# Mutations in a minibinder against a RelE/ParE family toxin

The target is a type II toxin-antitoxin system RelE/ParE family toxin from Poribacteria bacterium.

Target sequence, possibly one domain of the protein: MYELILTRNAERDLQRLDAKIQRQVRSKLERLCENCDEYPHQALKGPYKGKFKLPCGNYRAIYTYDKRTRTVEVTRIQHRSSVYERT

Starting minibinder, 88 residues: SSPIERFFAAAEAAVARGASDDEIRAVFVQAVREGLSPPELAARIRAGLREVRRSPRASWRDYEQVVRVYRFFARNWDELDALHRRLQ

The two are predicted to dock like this:
């Protein structure tokens, strides 16, 4: 239902991952796009305010969404340790 | 041709020539004046994003140009919606 947009950085991040992990991330993003209206979006804080994280195993997809245009935009895909430093 | 087909052709032409934000706005304003709603425009832009992503001949530059049109549209939704409602 929602259409996926990958930024240049997100595409590069994705291509650096092992093929198995790439498939897992793409599958989770597809499910997010299919269920975006109901998904319990996990907001980020600080410099990433206004963006959300999608857990994908040890990685996090950083995204925004727009209910009017029905799009999900992924800006980065990073290891979970890089996304949040509180741990 | 239909208004939605004219919109897409005009958007493609603008993108191909490296159109300014003002030129892109004129494409969207004309589409709304021809009776297209923001949701109809959104649906066509989503189809465009799918087409360029699936195209084996599309470059990353082609993709980024469609994303530029999308971002302009998303930023200007309220203006386009207000115009559409005024013309009802």
């Amino acid at each position: 239902m929602y259409e996926l947009i990958l930024t240049r950085n997100a595409e590069r991040d994705l291509q650096r991952l092992d093929a198995k992990i790439q498939r897992q991330v793409r599958s989770k993003l597809e499910r997010l796009c299919e269920n975006c209206d109901e998904y319990p979006h996990q907001a980020l804080k600080g410099p990433y305010k206004g963006k959300f994280k999608l857990p994908c195993g040890n990685y996090r997809a950083i995204y925004t969404y727009d209910k009017r245009t029905r799009t999900v935009e992924v800006t980065r895909i990073q290891h979970r340790s890089s996304v949040y430093e509180r741990t | 041709s239909s208004p939605i087909e004219r919109f897409f052709a005009a958007a493609e032409a603008a993108v191909a020539r490296g159109a300014s934000d003002d030129e892109i706005r004129a494409v969207f304003v004309q589409a709304v004046r021809e009776g297209l709603s923001p949701p109809e425009l959104a649906a066509r832009i989503r189809a465009g994003l799918r087409e360029v992503r699936r195209s084996p001949r599309a470059s990353w530059r082609d993709y980024e140009q469609v994303v530029r049109v999308y971002r302009f549209f998303a930023r200007n939704w309220d203006e386009l919606d207000a115009l559409h409602r005024r013309l009802q």

All structures and binding outcomes here are computed predictions, and none has been measured experimentally.

## Trial 1

The starting binder receives leucine in place of Arg46 (helix 3) and glutamine in place of Tyr63 (helix 4). Arg46 lies against target Glu3 and Arg70 and hydrogen-bonds to the backbone of target Thr69, while Tyr63 bonds to the backbone of target Leu6.

The pair underperforms in silico, and the binder cannot be placed reliably. Losing either backbone bond could be responsible, but the effects cannot be separated.

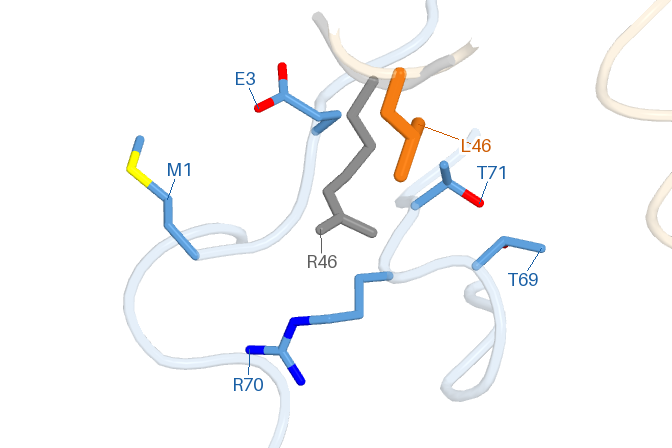
Leucine (orange) in place of Arg46 (gray), with target residues including Glu3, Thr69 and Arg70 in blue. Only one of the repeated predictions is pictured each time, with dashes for its possible hydrogen bonds; the text counts only contacts that most of the models share.

## Trial 2

Alanine goes in place of binder Trp60, a helix 4 residue resting against target Thr7, Arg8 and Glu11. The variant is predicted to bind worse than the start. Its position on the target is uncertain, perhaps because this version of the interface relies on the broad tryptophan ring.

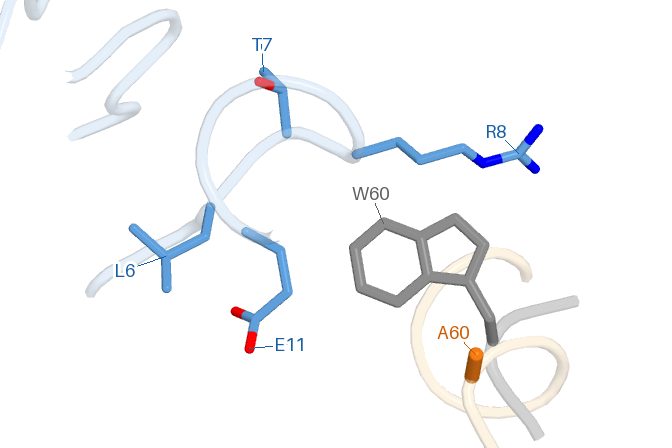
Alanine in place of Trp60, near target Thr7, Arg8 and Glu11.

## Trial 3

Isoleucine in place of Tyr63 changes the binder residue that bonds to the backbone of target Leu6. It comes out behind the start in the prediction, with no dependable binding arrangement. A short, nonpolar side chain presumably cannot replace that hydrogen bond.

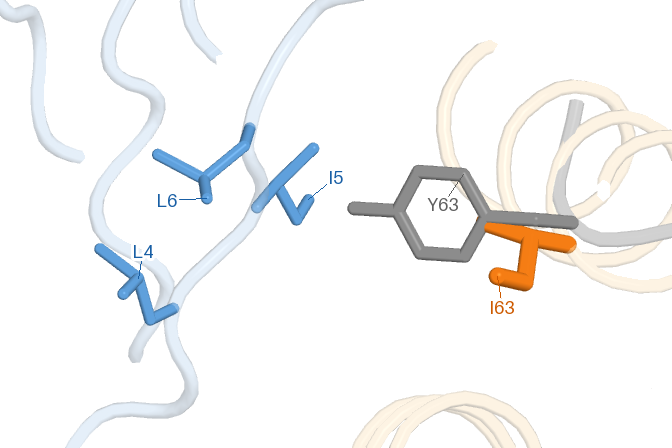
Isoleucine in place of Tyr63, overlaid on the earlier pose beside target Leu4, Ile5 and Leu6.

## Trial 4

The binder takes glutamate in place of Arg46, which contacts target Glu3, Thr69 and Arg70. The modelled interaction gets weaker than at the start, and the complex is poorly defined. Glutamate cannot donate arginine's hydrogen bond, and target Glu3 may repel its negative charge.

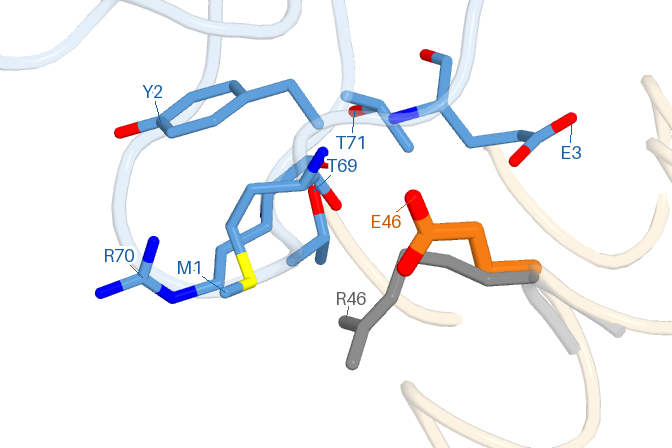
Glutamate in place of Arg46, overlaid on the earlier pose beside target Glu3, Thr69 and Arg70.

## Trial 5

This trial puts phenylalanine in place of Tyr63, the binder's link to the backbone of target Leu6. The mutation underperforms in silico, so the start remains the running best. No trustworthy pose emerges. Since phenylalanine lacks only the hydroxyl, that group's hydrogen bond is probably what the position needs.

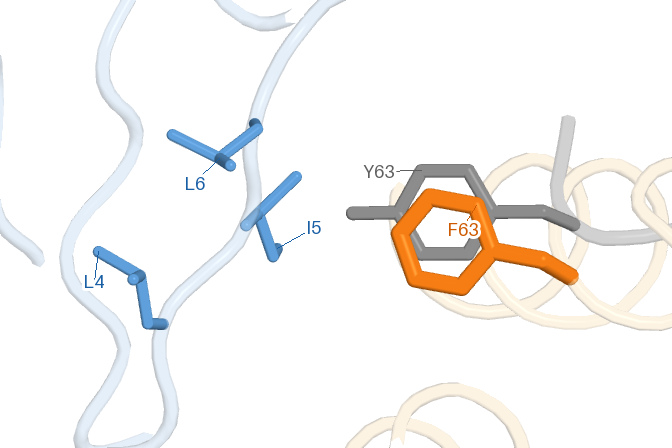
Phenylalanine in place of Tyr63, overlaid on the earlier pose beside target Leu4, Ile5 and Leu6.

## Trial 6

Lysine goes in place of binder Arg53, which hydrogen-bonds from helix 3 to the backbone of target Leu4. The variant is predicted to bind better and becomes the running best.

Lys53 keeps that bond, lies against target Glu3 and forms a salt bridge with it, while binder Trp77 loses contact with target Thr69. Lysine's compact charged tip may serve the backbone and the acidic side chain together more easily than arginine's broad one.

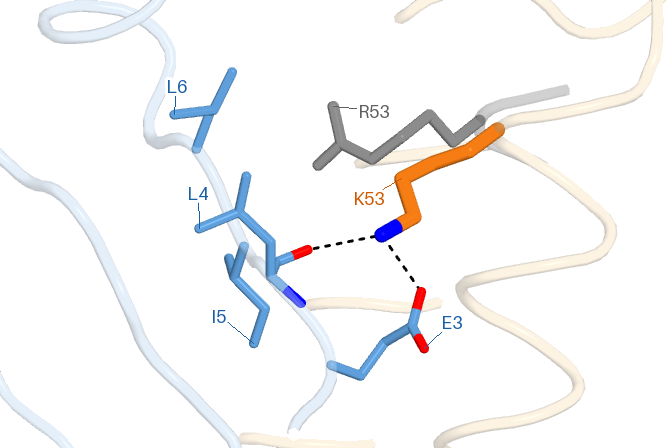
Lysine in place of Arg53, near target Glu3 and Leu4.

## Trial 7

The binder now carries lysine in place of Arg46 and isoleucine in place of Lys53. Both old residues touch target Glu3, and they bond to the target backbone at Thr69 and Leu4, respectively. The pair comes out far behind the running best in the prediction and has no reliable placement. Removing the amine of Lys53 is a plausible cause, though shortening residue 46 may contribute.

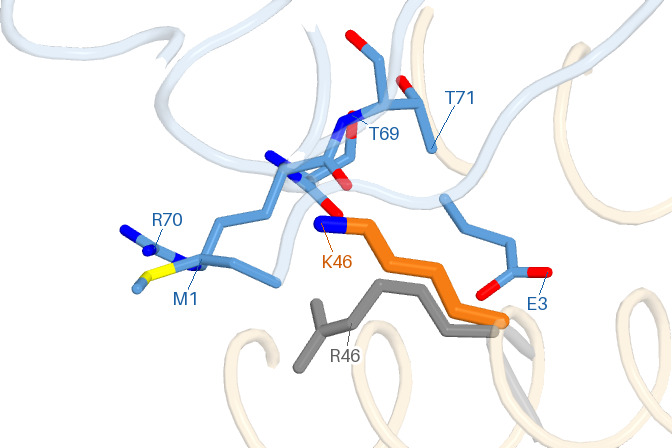
Lysine in place of Arg46, overlaid on the earlier pose beside target Glu3, Thr69 and Arg70.

## Trial 8

Asparagine in place of Phe73 alters a binder helix 4 residue that leans on target Thr69. The modelled interaction gets weaker, and the mutation is dropped. Asn73 only grazes this loop residue, although binder Trp77 regains contact with it. A small polar side chain probably covers the loop less well than a ring.

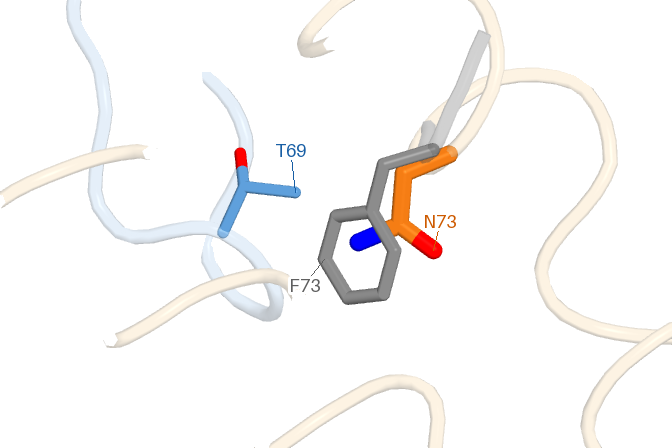
Asparagine in place of Phe73, near target Thr69.

## Trial 9

In the running best, binder Glu64 forms a salt bridge from helix 4 to target Arg8. With alanine in place of Glu64, the design is predicted to bind far worse, and its docking becomes uncertain. The lost charge pairing likely contributes, though it may not explain so large a drop.

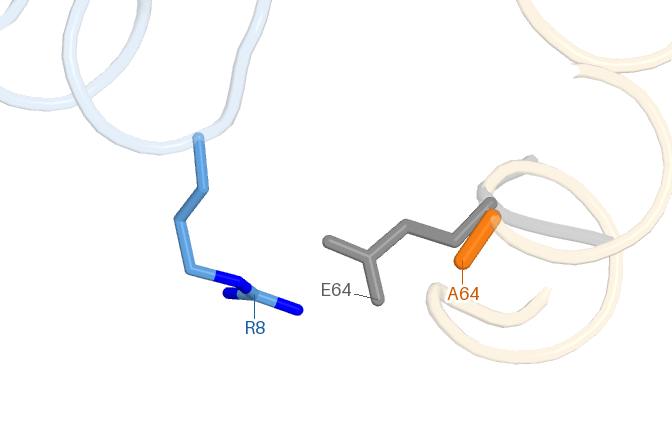
Alanine in place of Glu64, overlaid on the earlier pose beside target Arg8.

## Trial 10

This trial combines valine in place of Glu64 with isoleucine in place of Tyr70, both on binder helix 4. Glu64 pairs with target Arg8, while Tyr70 touches target Ile5, Thr69 and Thr71 and hydrogen-bonds to the last.

The combination outperforms the running best in silico, and both mutations are carried forward. Val64 makes no lasting target contact, Ile70 touches only target Ile5, and binder Trp60 loses target Glu11. These losses do not explain the gain, and this trial alone credits neither mutation.

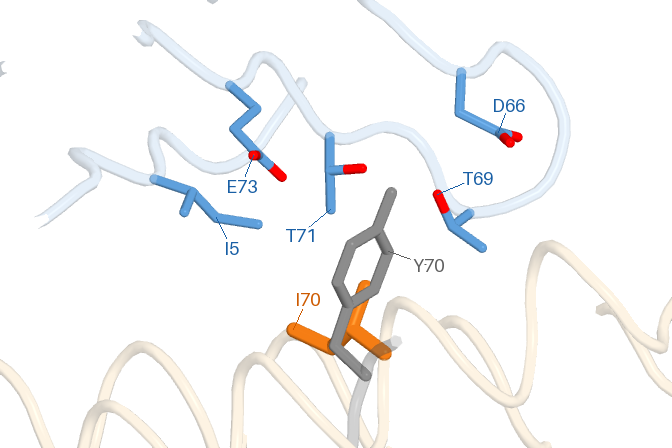
Isoleucine in place of Tyr70, near target Ile5, Thr69 and Thr71.

## Trial 11

Glutamine goes in place of binder Trp60, which now touches target Thr7 and Arg8. Predicted binding is essentially unchanged, and the running best keeps tryptophan. Gln60 has no persistent contact with the target, so the ring appears dispensable here. The contrast with alanine in trial 2 could reflect either the replacement or the intervening mutations.

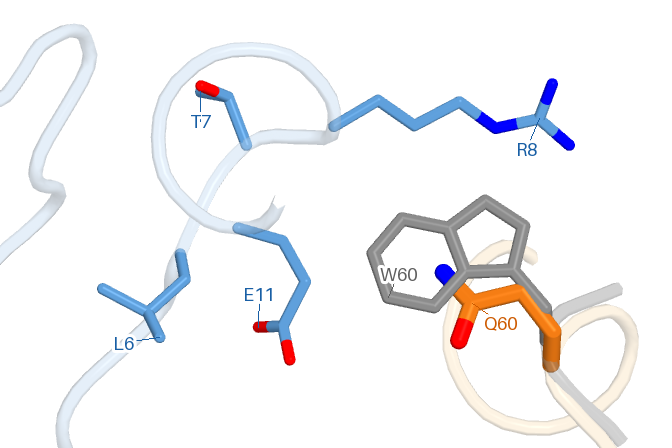
Glutamine in place of Trp60, near target Thr7, Arg8 and Glu11.

## Trial 12

Binder Leu49, on helix 3, sits against target Glu3 and Ile5. Phenylalanine in place of Leu49 comes out behind the running best in the prediction. The ring touches the same residues, and binder Trp77 regains target Thr69. The contacts offer no clear explanation, though the bulkier side chain may fit less comfortably.

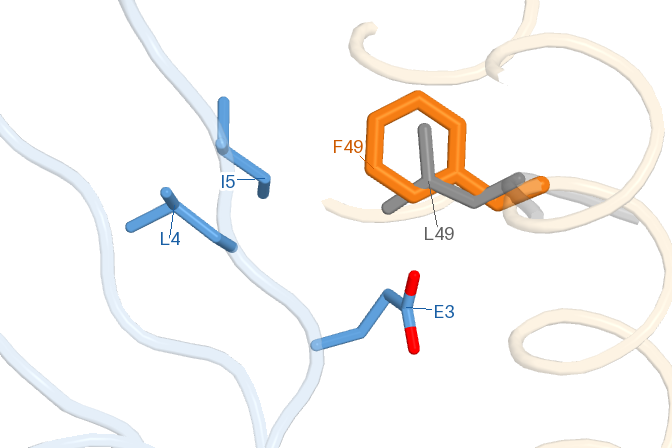
Phenylalanine in place of Leu49, near target Glu3, Leu4 and Ile5.

## Trial 13

Isoleucine in place of Lys53 is tried alone, at the binder's link to target Glu3 and the Leu4 backbone. The modelled interaction gets much weaker, leaving no convincing pose. The likely reason is that isoleucine's side chain can form neither a salt bridge nor a hydrogen bond. This mutation could account for trial 7, leaving the effect of lysine at position 46 unresolved.

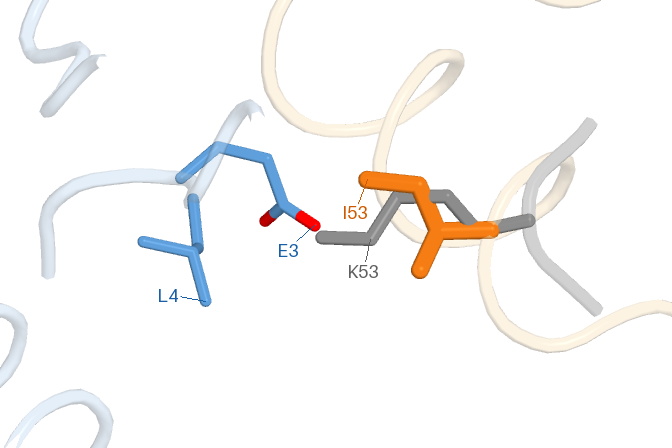
Isoleucine in place of Lys53, overlaid on the earlier pose beside target Glu3 and Leu4.

## Trial 14

The binder takes histidine in place of Lys53, the same partner of target Glu3 and Leu4. In silico it underperforms the running best by a wide margin, with no well-defined complex. Histidine can hydrogen-bond, but it is shorter and mostly uncharged, suggesting that reach and positive charge matter here.

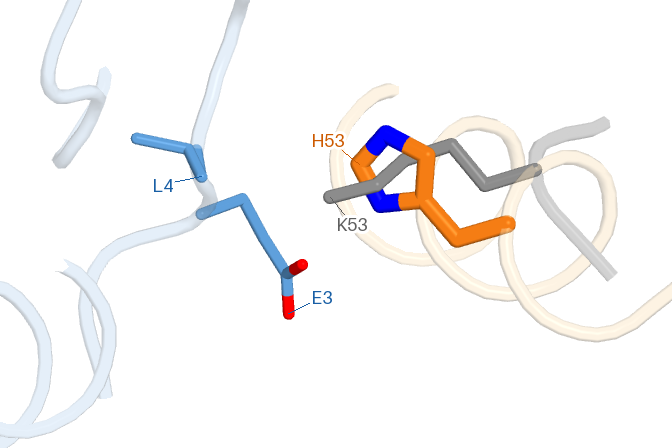
Histidine in place of Lys53, near target Glu3 and Leu4.

## Trial 15

Glutamate in place of Val64, which has no stable target contact, returns this binder position to its starting residue. The variant comes out ahead in the prediction and becomes the running best.

The salt bridge to target Arg8 returns, as does contact between binder Trp60 and target Glu11, so charge pairing probably helps. The design now differs from that of trial 6 only by Ile70, which points to isoleucine as the source of the gain in trial 10.

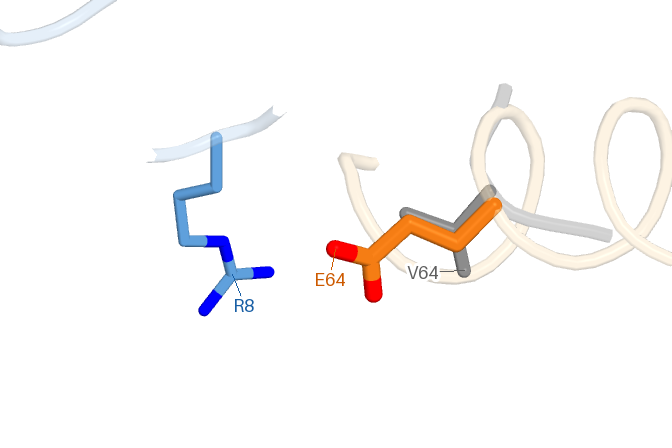
Glutamate in place of Val64, near target Arg8.

## Trial 16

Aspartate goes in place of binder Phe73, whose ring meets target Thr69. The design is predicted to bind far worse than the running best and cannot be positioned with confidence. As with asparagine, nonpolar bulk is lost, and partly burying a negative charge may add a further cost.

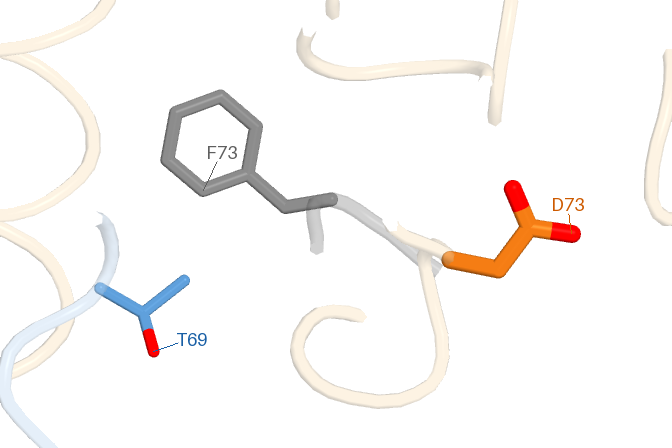
Aspartate in place of Phe73, overlaid on the earlier pose beside target Thr69.

## Trial 17

Binder helix 4 receives phenylalanine in place of Arg71 and glycine in place of Ala74. Arg71 forms a salt bridge with target Glu73, while Ala74 only brushes target Asp66, Arg68 and Thr69.

The modelled interaction gets much weaker, and neither mutation is kept. Phe71 lies against target Ile5 and Glu73, the Gly74 backbone hydrogen-bonds to target Arg68, and binder Ile70 loses target Ile5. The missing salt bridge, glycine's tendency to loosen helices, or both could be responsible.

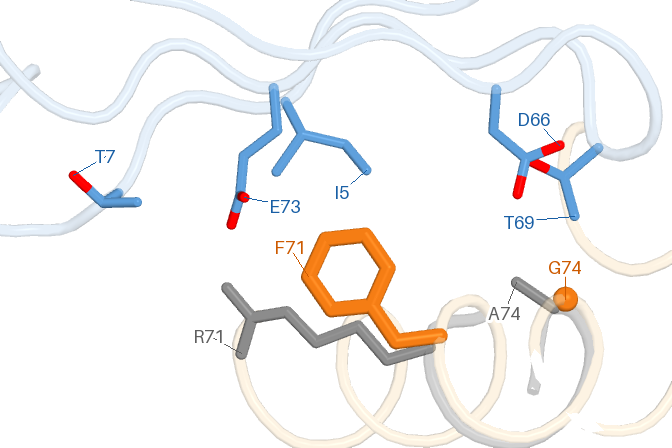
Phenylalanine in place of Arg71 and glycine in place of Ala74, near target Ile5, Asp66, Thr69 and Glu73.

## Trial 18

Valine goes in place of binder Glu12, a helix 1 residue with no sustained target contact. The variant outperforms the running best in silico and replaces it. Val12 also stays off the target, while binder Ile70 shifts from target Ile5 to Thr69 and binder Phe73 loses that threonine. The contacts do not explain the gain, which may arise indirectly through the binder's fold.

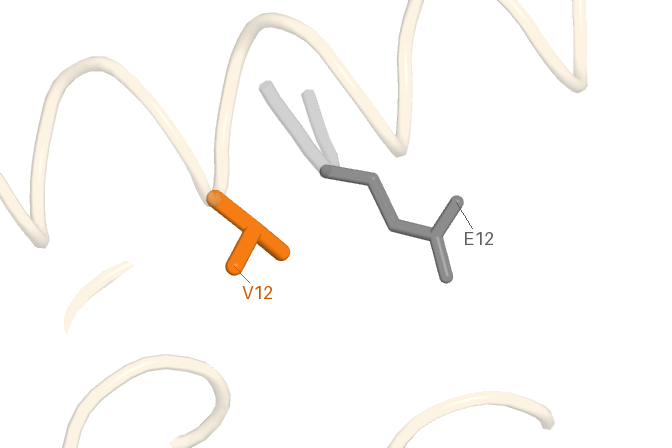
Valine in place of Glu12, with no target residue close enough to show.

## Trial 19

On helix 3, binder Arg50 lies along target Glu3 and forms a salt bridge with it. Alanine in place of Arg50 is predicted to bind worse than the running best. Ala50 scarcely reaches the glutamate, so the loss of charge pairing and packing is the likely cause.

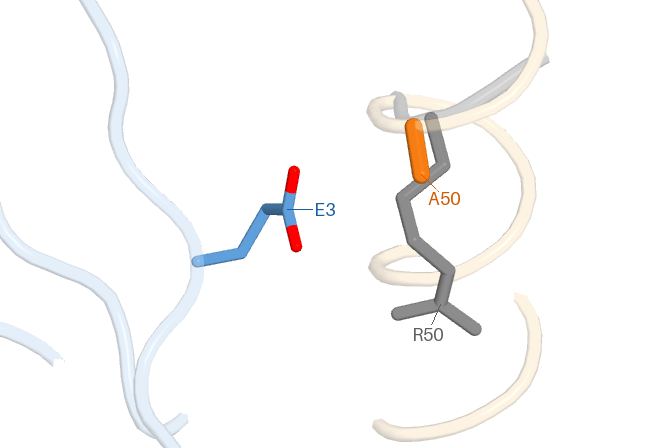
Alanine in place of Arg50, near target Glu3.

## The final design

The overall best is the design from trial 18, which is predicted to bind far better than the start. It carries valine in place of Glu12, lysine in place of Arg53 and isoleucine in place of Tyr70.

Final sequence: SSPIERFFAAAVAAVARGASDDEIRAVFVQAVREGLSPPELAARIRAGLREVKRSPRASWRDYEQVVRVIRFFARNWDELDALHRRLQ

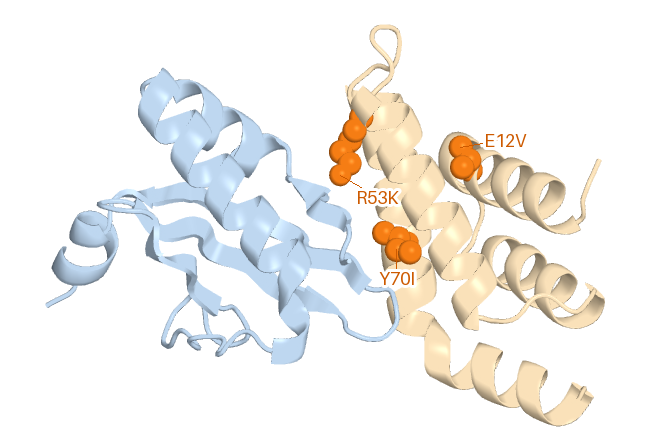
The final complex, with the target pale blue, the binder pale orange and side chains that differ from the start as orange spheres.

## What this target wants from a binder

The predictions favor long, positively charged side chains on binder helix 3 around target Glu3. Arg50 and Lys53 form salt bridges with it, while Arg46 and Lys53 hydrogen-bond to the target backbone at Thr69 and Leu4. Lysine is preferred to arginine at position 53, and leucine to phenylalanine at position 49, against target Glu3 and Ile5.

On helix 4, they favor Tyr63 for its bond to the backbone of target Leu6, Glu64 opposite target Arg8, and isoleucine over tyrosine at position 70. Phe73 is preferred to small polar residues, although its direct contact is absent from the final complex. Trp60 covers target Thr7, Arg8 and Glu11, but glutamine matches it in one background.

Other binder contacts are not tested individually: Val67 with target Ile5, Arg71 with target Glu73, and Ala74, Trp77 and Asp78 with target Arg68. Away from the interface, valine is favored over glutamate at binder position 12, for unclear reasons.

The predictions disfavor glutamate at binder position 46, alanine at 50, 60 or 64, and loss of the tyrosine hydroxyl at 63. The largest predicted losses come with isoleucine or histidine at 53, alanine at 64, aspartate at 73, and phenylalanine at 71 combined with glycine at 74.